The target was the peptidase C83 domain of glutathione gamma-glutamylcysteinyltransferase 3 from Lotus japonicus.

Target sequence: MASAGLYRRVLPSPPAIDFASPEGKKIFVEALGQGTMEGFFKLVSYYQTQSEPAYCGLATLTVVLNALSIDPGRKWKGPWRWFDDSMLDCCEPLEKIKVQGITFGKVACLARCNGAHVEAFRSNESTVSDFRDRVISCCSSEDRHLIVSYHRSGLKQTGEGHFSPIGGYHAERDMVLILDVTRYKYPPHWVPLTLLWDAMNTIDRATGLQRGYMIISKLKR

Starting nanobody, numbered sequentially along the chain: QVQLQESGGGLVQPGGSLRLSCAASGFTFSSYPMSWVRQAPGEGREWVSSIIASGSRTYYADSVKGRFTIARDNVKNTLYLLMDSLKSDDTAVYYCARGLGLRSTIAPSYWGQGTQVTVSS

This is the structural model for those sequences.
Amino acid sequence: MASAGLYRRVLPSPPAIDFASPEGKKIFVEALGQGTMEGFFKLVSYYQTQSEPAYCGLATLTVVLNALSIDPGRKWKGPWRWFDDSMLDCCEPLEKIKVQGITFGKVACLARCNGAHVEAFRSNESTVSDFRDRVISCCSSEDRHLIVSYHRSGLKQTGEGHFSPIGGYHAERDMVLILDVTRYKYPPHWVPLTLLWDAMNTIDRATGLQRGYMIISKLKR
Amino acid sequence: QVQLQESGGGLVQPGGSLRLSCAASGFTFSSYPMSWVRQAPGEGREWVSSIIASGSRTYYADSVKGRFTIARDNVKNTLYLLMDSLKSDDTAVYYCARGLGLRSTIAPSYWGQGTQVTVSS
Repeated sequence: MASAGLYRRVLPSPPAIDFASPEGKKIFVEALGQGTMEGFFKLVSYYQTQSEPAYCGLATLTVVLNALSIDPGRKWKGPWRWFDDSMLDCCEPLEKIKVQGITFGKVACLARCNGAHVEAFRSNESTVSDFRDRVISCCSSEDRHLIVSYHRSGLKQTGEGHFSPIGGYHAERDMVLILDVTRYKYPPHWVPLTLLWDAMNTIDRATGLQRGYMIISKLKR
Repeated sequence: QVQLQESGGGLVQPGGSLRLSCAASGFTFSSYPMSWVRQAPGEGREWVSSIIASGSRTYYADSVKGRFTIARDNVKNTLYLLMDSLKSDDTAVYYCARGLGLRSTIAPSYWGQGTQVTVSS
């Protein structure tokens, strides 16, 4: 019997390297030994599948907020206070996001609204060298996490605009670990940093502005 | 504007000790890993040591393990390299670099001007 829909997706490789492949595991061991996987453990502890096809930005932010131990101040289910991607509604109605997705600026708004500090950089406000340095900074820390906004076609992937947290960095290969929240579509994967930069250095037609990256941390107080 | 300024170099006899300092400004020092890189006359640059943003983990090249200690003071925005049991092979210009300072194909974006260390009898 044939089933409608898509059961599994083949990760385009190259340019990506599947995290679970033999080569992906070798890259992980090397990156861990270099001290550029420090944020991975908190991020993977809260790694989630986006609950709606358009919720990649919400799910990405949810992973990061929970990894930073930021208290949402309200219940999710039962007695549990926990960020879920369907709870991030303070900058745009969820029904609108479900249809249209969410823009870079609105993800930054949601982060600030939920008690985080945000350093946001559109690609025209940064350089690839600055991006690399900030990736290294975040991947060498548990206290700061980096979210990227990019166009999937730059990675030879299907789909359009996407958000992901960055889970690690490998210095000799200059590769970053994407913890893709569309877990039914693609596994976590390593990609060249410069290719990801090119995918970020694109115009989002919804705003007419460049995509970019942002660094999320706890507010000081 | 990112600025890194090394100091503390000089002439020292074999077996001697030096403490290098790097004053950092123009960025949030405590948010970045930092490195020492050295360059001997006529040689390429060689990674020496790195320290993560918090200071809790340090990394050393095999050639300096057990003799050199990297440290940072995130209140004073200063990076240090304590060098003990110096050898003539340690003679080089020592550079402070933001980031891991390890990569053969991609130079660190920000370097200091360097401080000369000379080990000779």

All structures and binding changes described here were predicted by computation, and none was measured.

Round 1 introduced A107R in the binder's CDR3. For this variant, we expected weaker binding than for the starting design. Neither had a dependable placement on the target, so no contacts could explain the cost of replacing a methyl group with a long, charged side chain. The starting design remained the current lead.

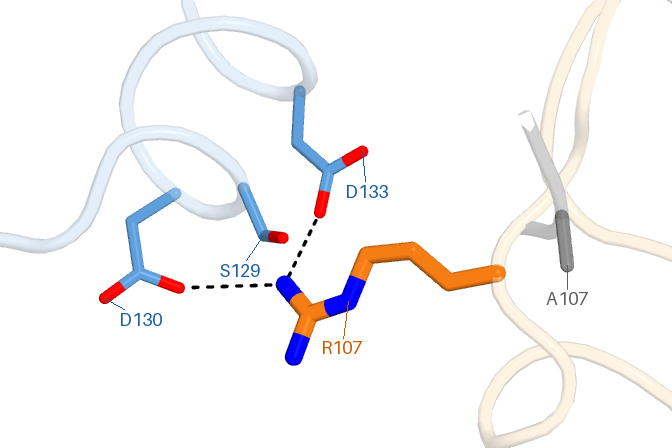
A107R is shown with target S129, D130 and D133, with the old side chain in gray, the new one in orange and target residues in blue. Here and below, any dashes link polar atoms that lie close in one sampled model; only those that persist from model to model count as bonds in the text.

Round 2 combined R103K, S104T and A107R in CDR3. With these mutations, predicted binding probably dropped. The binder still found no well-defined position, leaving no structural explanation, and the set was discarded.

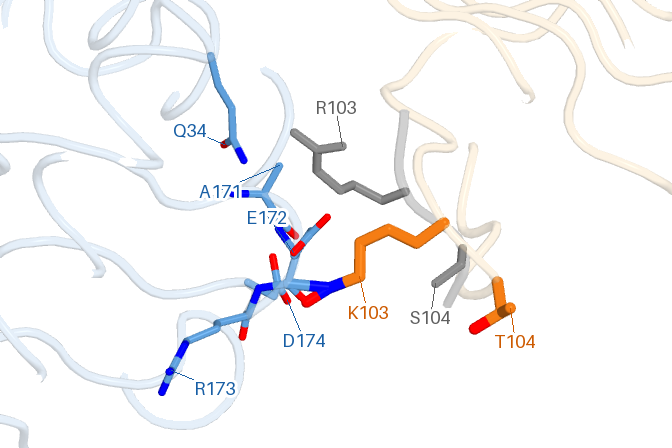
R103K and S104T are shown with target Q34, A171, E172 and D174.

Round 3 made S31N in CDR1, I52L in CDR2 and R103K in CDR3. The variant showed a computed gain in affinity and became the current lead. A credible complex now emerged, in which binder N31 formed a backbone hydrogen bond to target S137 and rested against R144. Binder L52 lay against target E38, while K103 only grazed target E172. Leucine branches farther from the backbone than isoleucine and may have fitted better beside E38, but no single mutation could be credited.

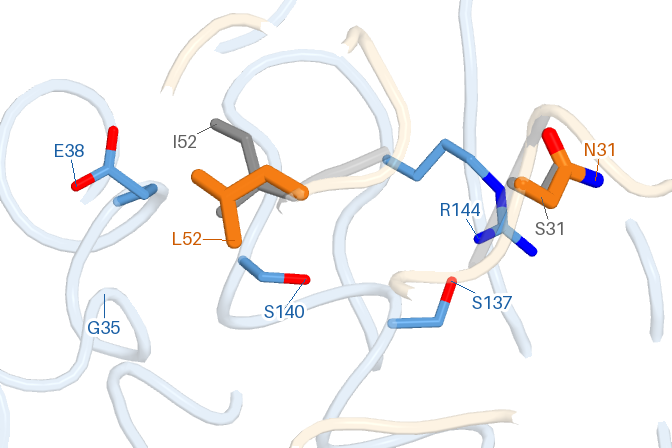
I52L and S31N are shown with target G35, E38, S137 and R144.

Round 4 tested L52N, for which we expected far weaker binding than the current lead's. Leucine had leaned on target E38, whereas with asparagine the binder could no longer be placed reliably. The two side chains are similar in size, which suggested that this spot needed a suitably shaped nonpolar surface, perhaps against the methylene groups of the glutamate. L52 stayed.

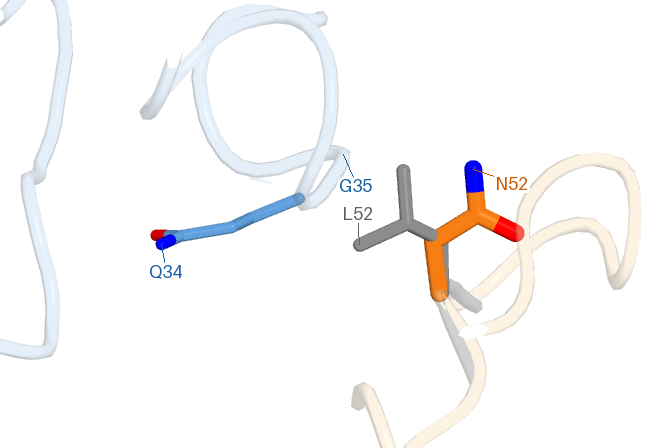
L52N is shown with target Q34 and G35, with the old binder laid onto the new pose.

Round 5 made S109Q in CDR3, and predicted binding rose. The binder's serine had hydrogen-bonded to target S129 and D133. Glutamine kept a bond to D133, settled against S129 and formed a hydrogen bond to D130. Its longer reach and amide donor plausibly suited this acidic patch. Q109 entered the current lead.

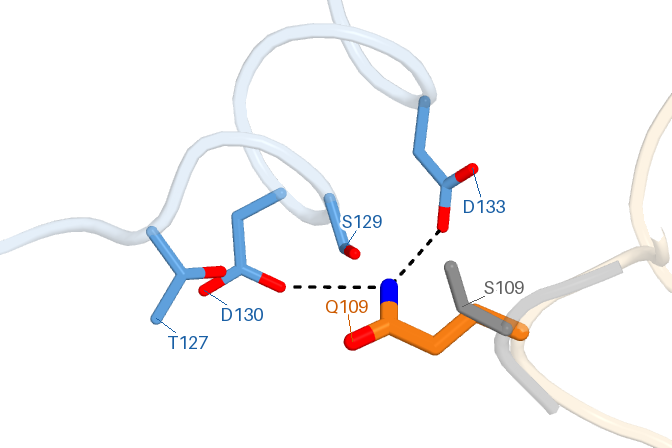
S109Q is shown with target S129, D130 and D133.

Round 6 combined L102I, S104T and A107R, with a modelled loss in affinity. Binder residue 102 moved from target Q34 to A171. T104 pressed against target A171 and E172, where serine had only skimmed A171, and R107 found no lasting partner. Elsewhere, binder P33 gained contact with target S137, but Y32 came away from target D133 and I106 from target R132. Those losses may have outweighed the new contacts. The current lead was unchanged.

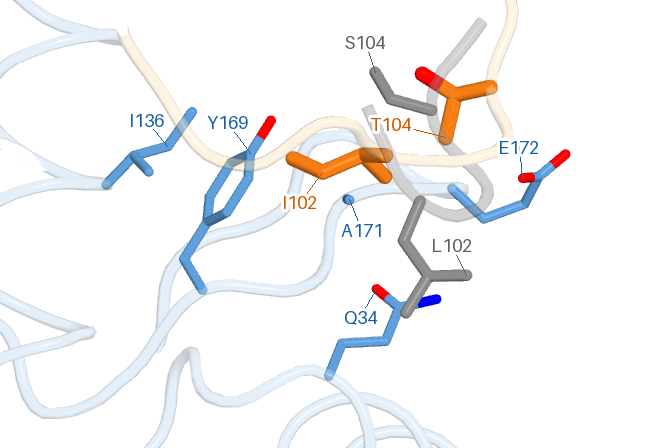
L102I and S104T are shown with target Q34, A171 and E172.

Round 7 made A107R, P108L and the reversion Q109S. We expected this variant to bind more strongly than the current lead. Binder A107 had made no consistent contact, but R107 hydrogen-bonded to target Y169 and the backbone of A171, and lay along A171 and D174. It also came near the like-charged target R132, a repulsion that acidic D174 may have softened.

Binder L108, like the proline before it, had no stable partner, and S109 bonded only to target D133. Binder L100 lost contact with target I136, and I106 with target R132 and D174. Removing the proline may have freed the loop to seat an arginine that had sat idle in round 6, though this was not tested separately. All three mutations were carried forward.

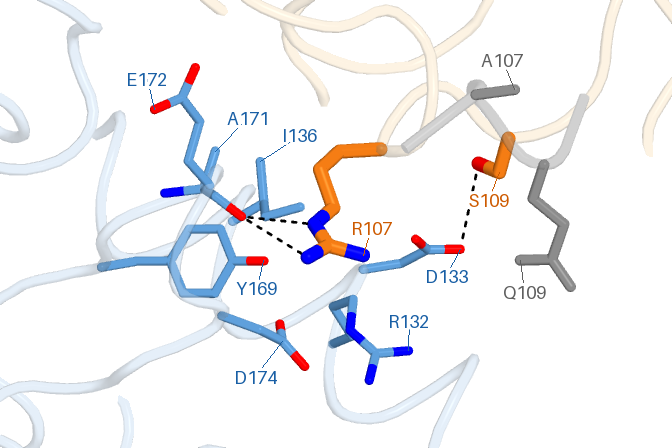
A107R and Q109S are shown with target R132, D133, Y169, A171 and D174, with the old binder laid onto the new pose.

Round 8 tested R107H, and computed binding dropped. Histidine hydrogen-bonded to target R132 and sat against R132 and D174, but lacked arginine's bonds to Y169 and A171. The binder also shifted: N31 left target S137 and R144, Y32 traded target S137 for a hydrogen bond and contact with R134, and P33 met target D133. The shorter side chain apparently could not hold the same arrangement, and R107 was retained.

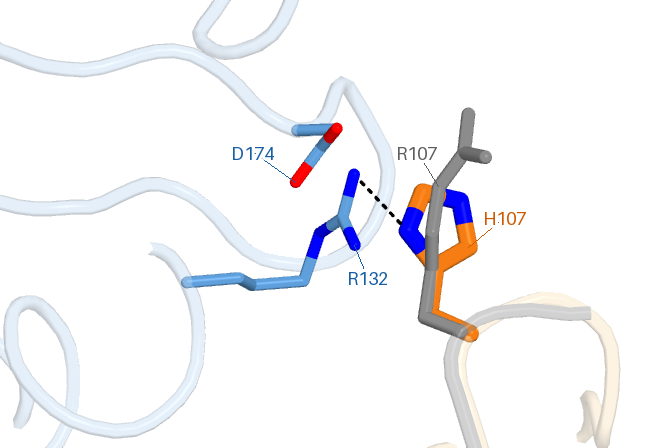
R107H is shown with target R132 and D174, with the old binder laid onto the new pose.

Round 9 combined R57T in CDR2 with L100F and R107V in CDR3, giving a large predicted loss in affinity. In the current lead, binder R57 formed a salt bridge with target E38, and L100 rested on target G35. The variant had no convincing binding mode. Threonine could not supply the charge, nor valine the side-chain hydrogen bonds of R107, and phenylalanine added bulk, but their shares of the loss could not be separated. None was kept.

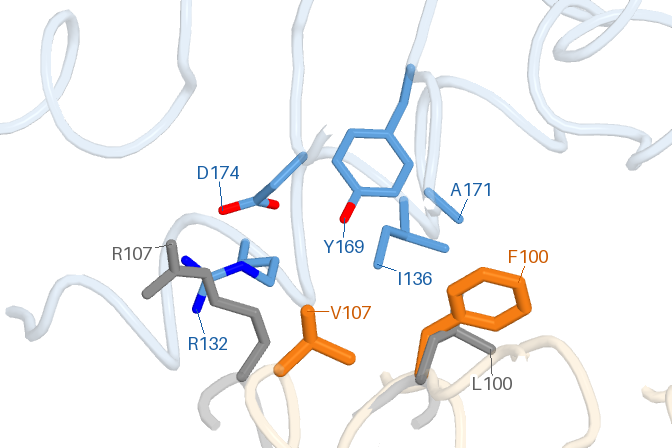
R107V and L100F are shown with target R132, I136, Y169 and D174, with the old binder laid onto the new pose.

Round 10 made R57A alone, for which we expected weaker binding than the current lead's. The salt bridge to target E38 disappeared, and alanine made no lasting contact in its place. This single change supported the idea that a long, positive side chain reaching E38 contributed in its own right. R57 stayed.

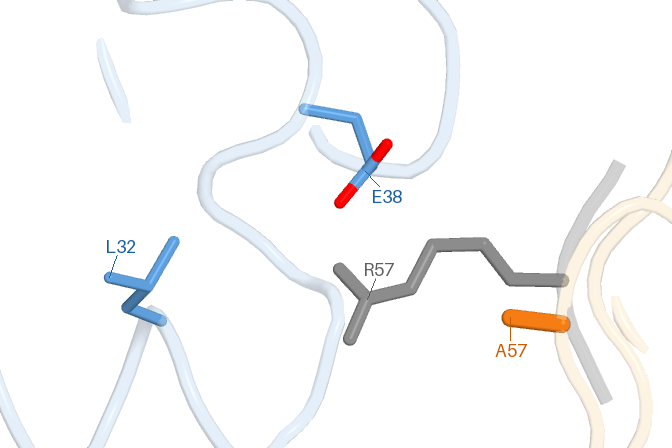
R57A is shown with target L32 and E38.

Round 11 introduced L52F, Y59Q and L100A, and modelled binding dropped sharply. Binder F52 spread across target G33, Q34 and G35 as well as E38. Q59 hydrogen-bonded to the backbone of target G33, which tyrosine had only brushed, and A100 touched target Q34 rather than G35. Binder L102 and I106 picked up target E30 and E172, respectively.

In CDR1, however, N31 lost target S137 and R144, and Y32 lost target D133. The new contacts seemed to have come at the expense of a more valuable hold on that helix and the loop after it. The variant was set aside.

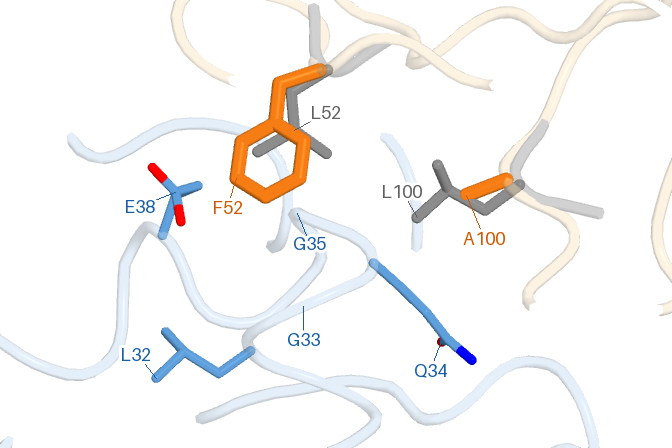
L52F and L100A are shown with target G33, Q34, G35 and E38, with the old binder laid onto the new pose.

Round 12 tested L102I alone, with a predicted gain in affinity. Both leucine and isoleucine lay against target Q34, so the contacts did not explain the improvement. Branching nearer the backbone may have steadied CDR3 or refined its fit. I102 joined the current lead, despite having been part of the rejected set in round 6.

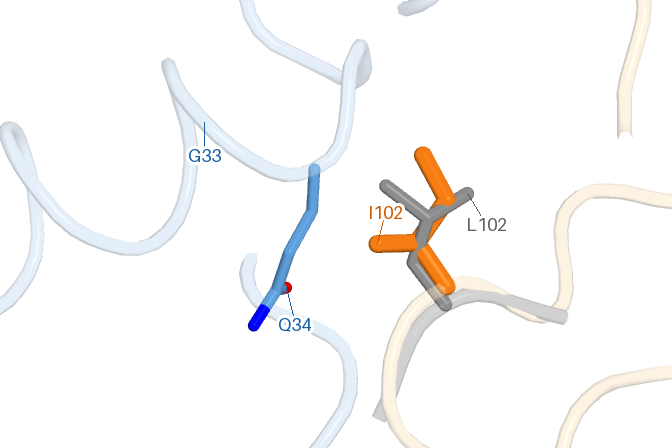
L102I is shown with target G33 and Q34.

Round 13 made S104T, and computed binding stayed about level. With its extra methyl group, threonine sat against target E172, which serine had scarcely reached, and binder K103 gained contact with target Q34 and E172. The added contact brought no evident benefit, so the current lead kept S104.

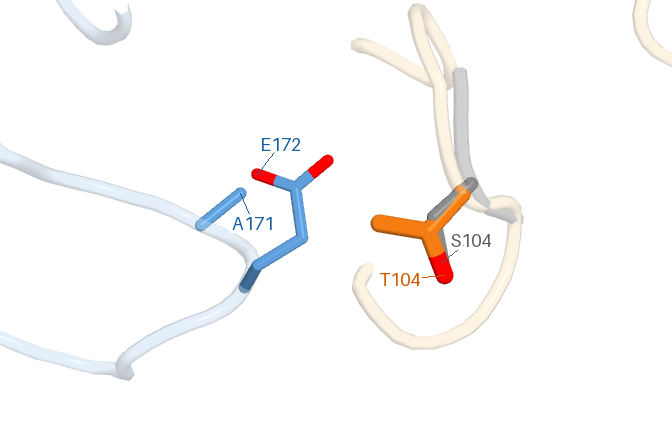
S104T is shown with target A171 and E172.

Round 14 combined N31D, L52I and I106G, with a large modelled loss in affinity. Binder N31 had engaged target S137 and R144, L52 had met target E38, and I106 had no persistent partner. The variant could not be positioned with confidence, like every earlier design carrying I52. That cast suspicion on isoleucine, although the new charge at 31 or a looser loop from glycine could also have contributed. The set was dropped.

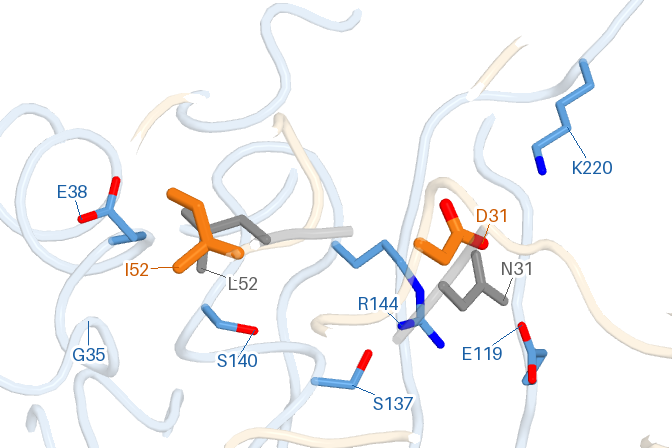
N31D and L52I are shown with target G35, E38, S137 and R144.

Round 15 made P33T, L100Q and Y110K, for which we expected far weaker binding than the current lead's. Binder P33 had lightly touched target I136, S137 and S140, L100 had covered target G35, and Y110 had grazed target D133. No reliable complex remained. A polar amide at 100 may have spoiled a nonpolar contact, or the proline and tyrosine may have supported loop shape. These mutations were not carried forward.

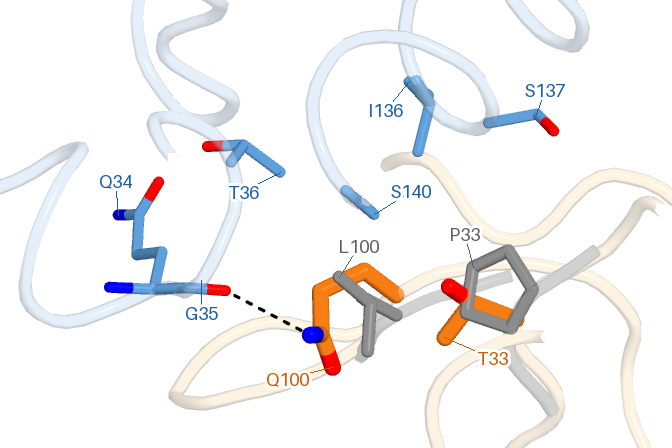
L100Q and P33T are shown with target G35, I136, S137 and S140.

The best design was the one from round 12, predicted to bind far better than the start. It carried S31N, I52L, L102I, R103K, A107R and P108L.

Final sequence: QVQLQESGGGLVQPGGSLRLSCAASGFTFSNYPMSWVRQAPGEGREWVSSILASGSRTYYADSVKGRFTIARDNVKNTLYLLMDSLKSDDTAVYYCARGLGIKSTIRLSYWGQGTQVTVSS

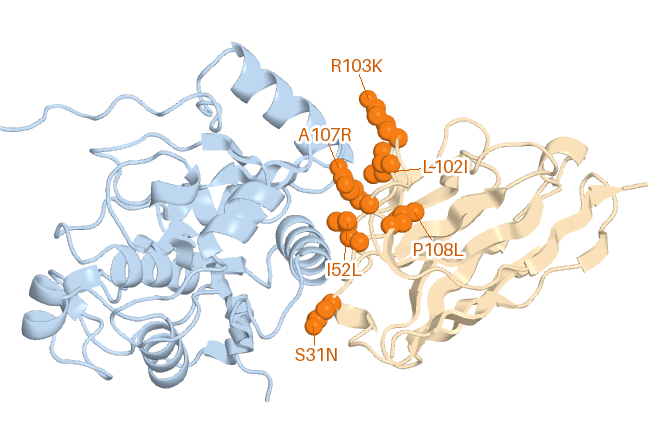
The whole final complex is shown with the target in pale blue, the binder in pale orange and the side chains that differ from the start as orange spheres.

The predictions favored a binder that held three neighboring parts of this target. Around target Q34 to E38, they favored leucine at binder position 52, arginine at 57 for the E38 salt bridge and isoleucine at 102 against Q34, each supported by a single mutation. Binder L100 covered G35, but was only ever changed alongside other residues. Along target D133 to R144, the best design used binder N31 and Y32, with an R98 salt bridge and an S109 hydrogen bond to D133. Glutamine at 109 had done better than serine in an earlier background. At target Y169 to D174, the predictions preferred a long, hydrogen-bonding arginine at binder position 107 to histidine, in a loop that also carried L108 and S109.

The predictions argued against asparagine at 52, shortening either R57 or R107, and combinations that gained new contacts while pulling CDR1 away from target S137 and R144.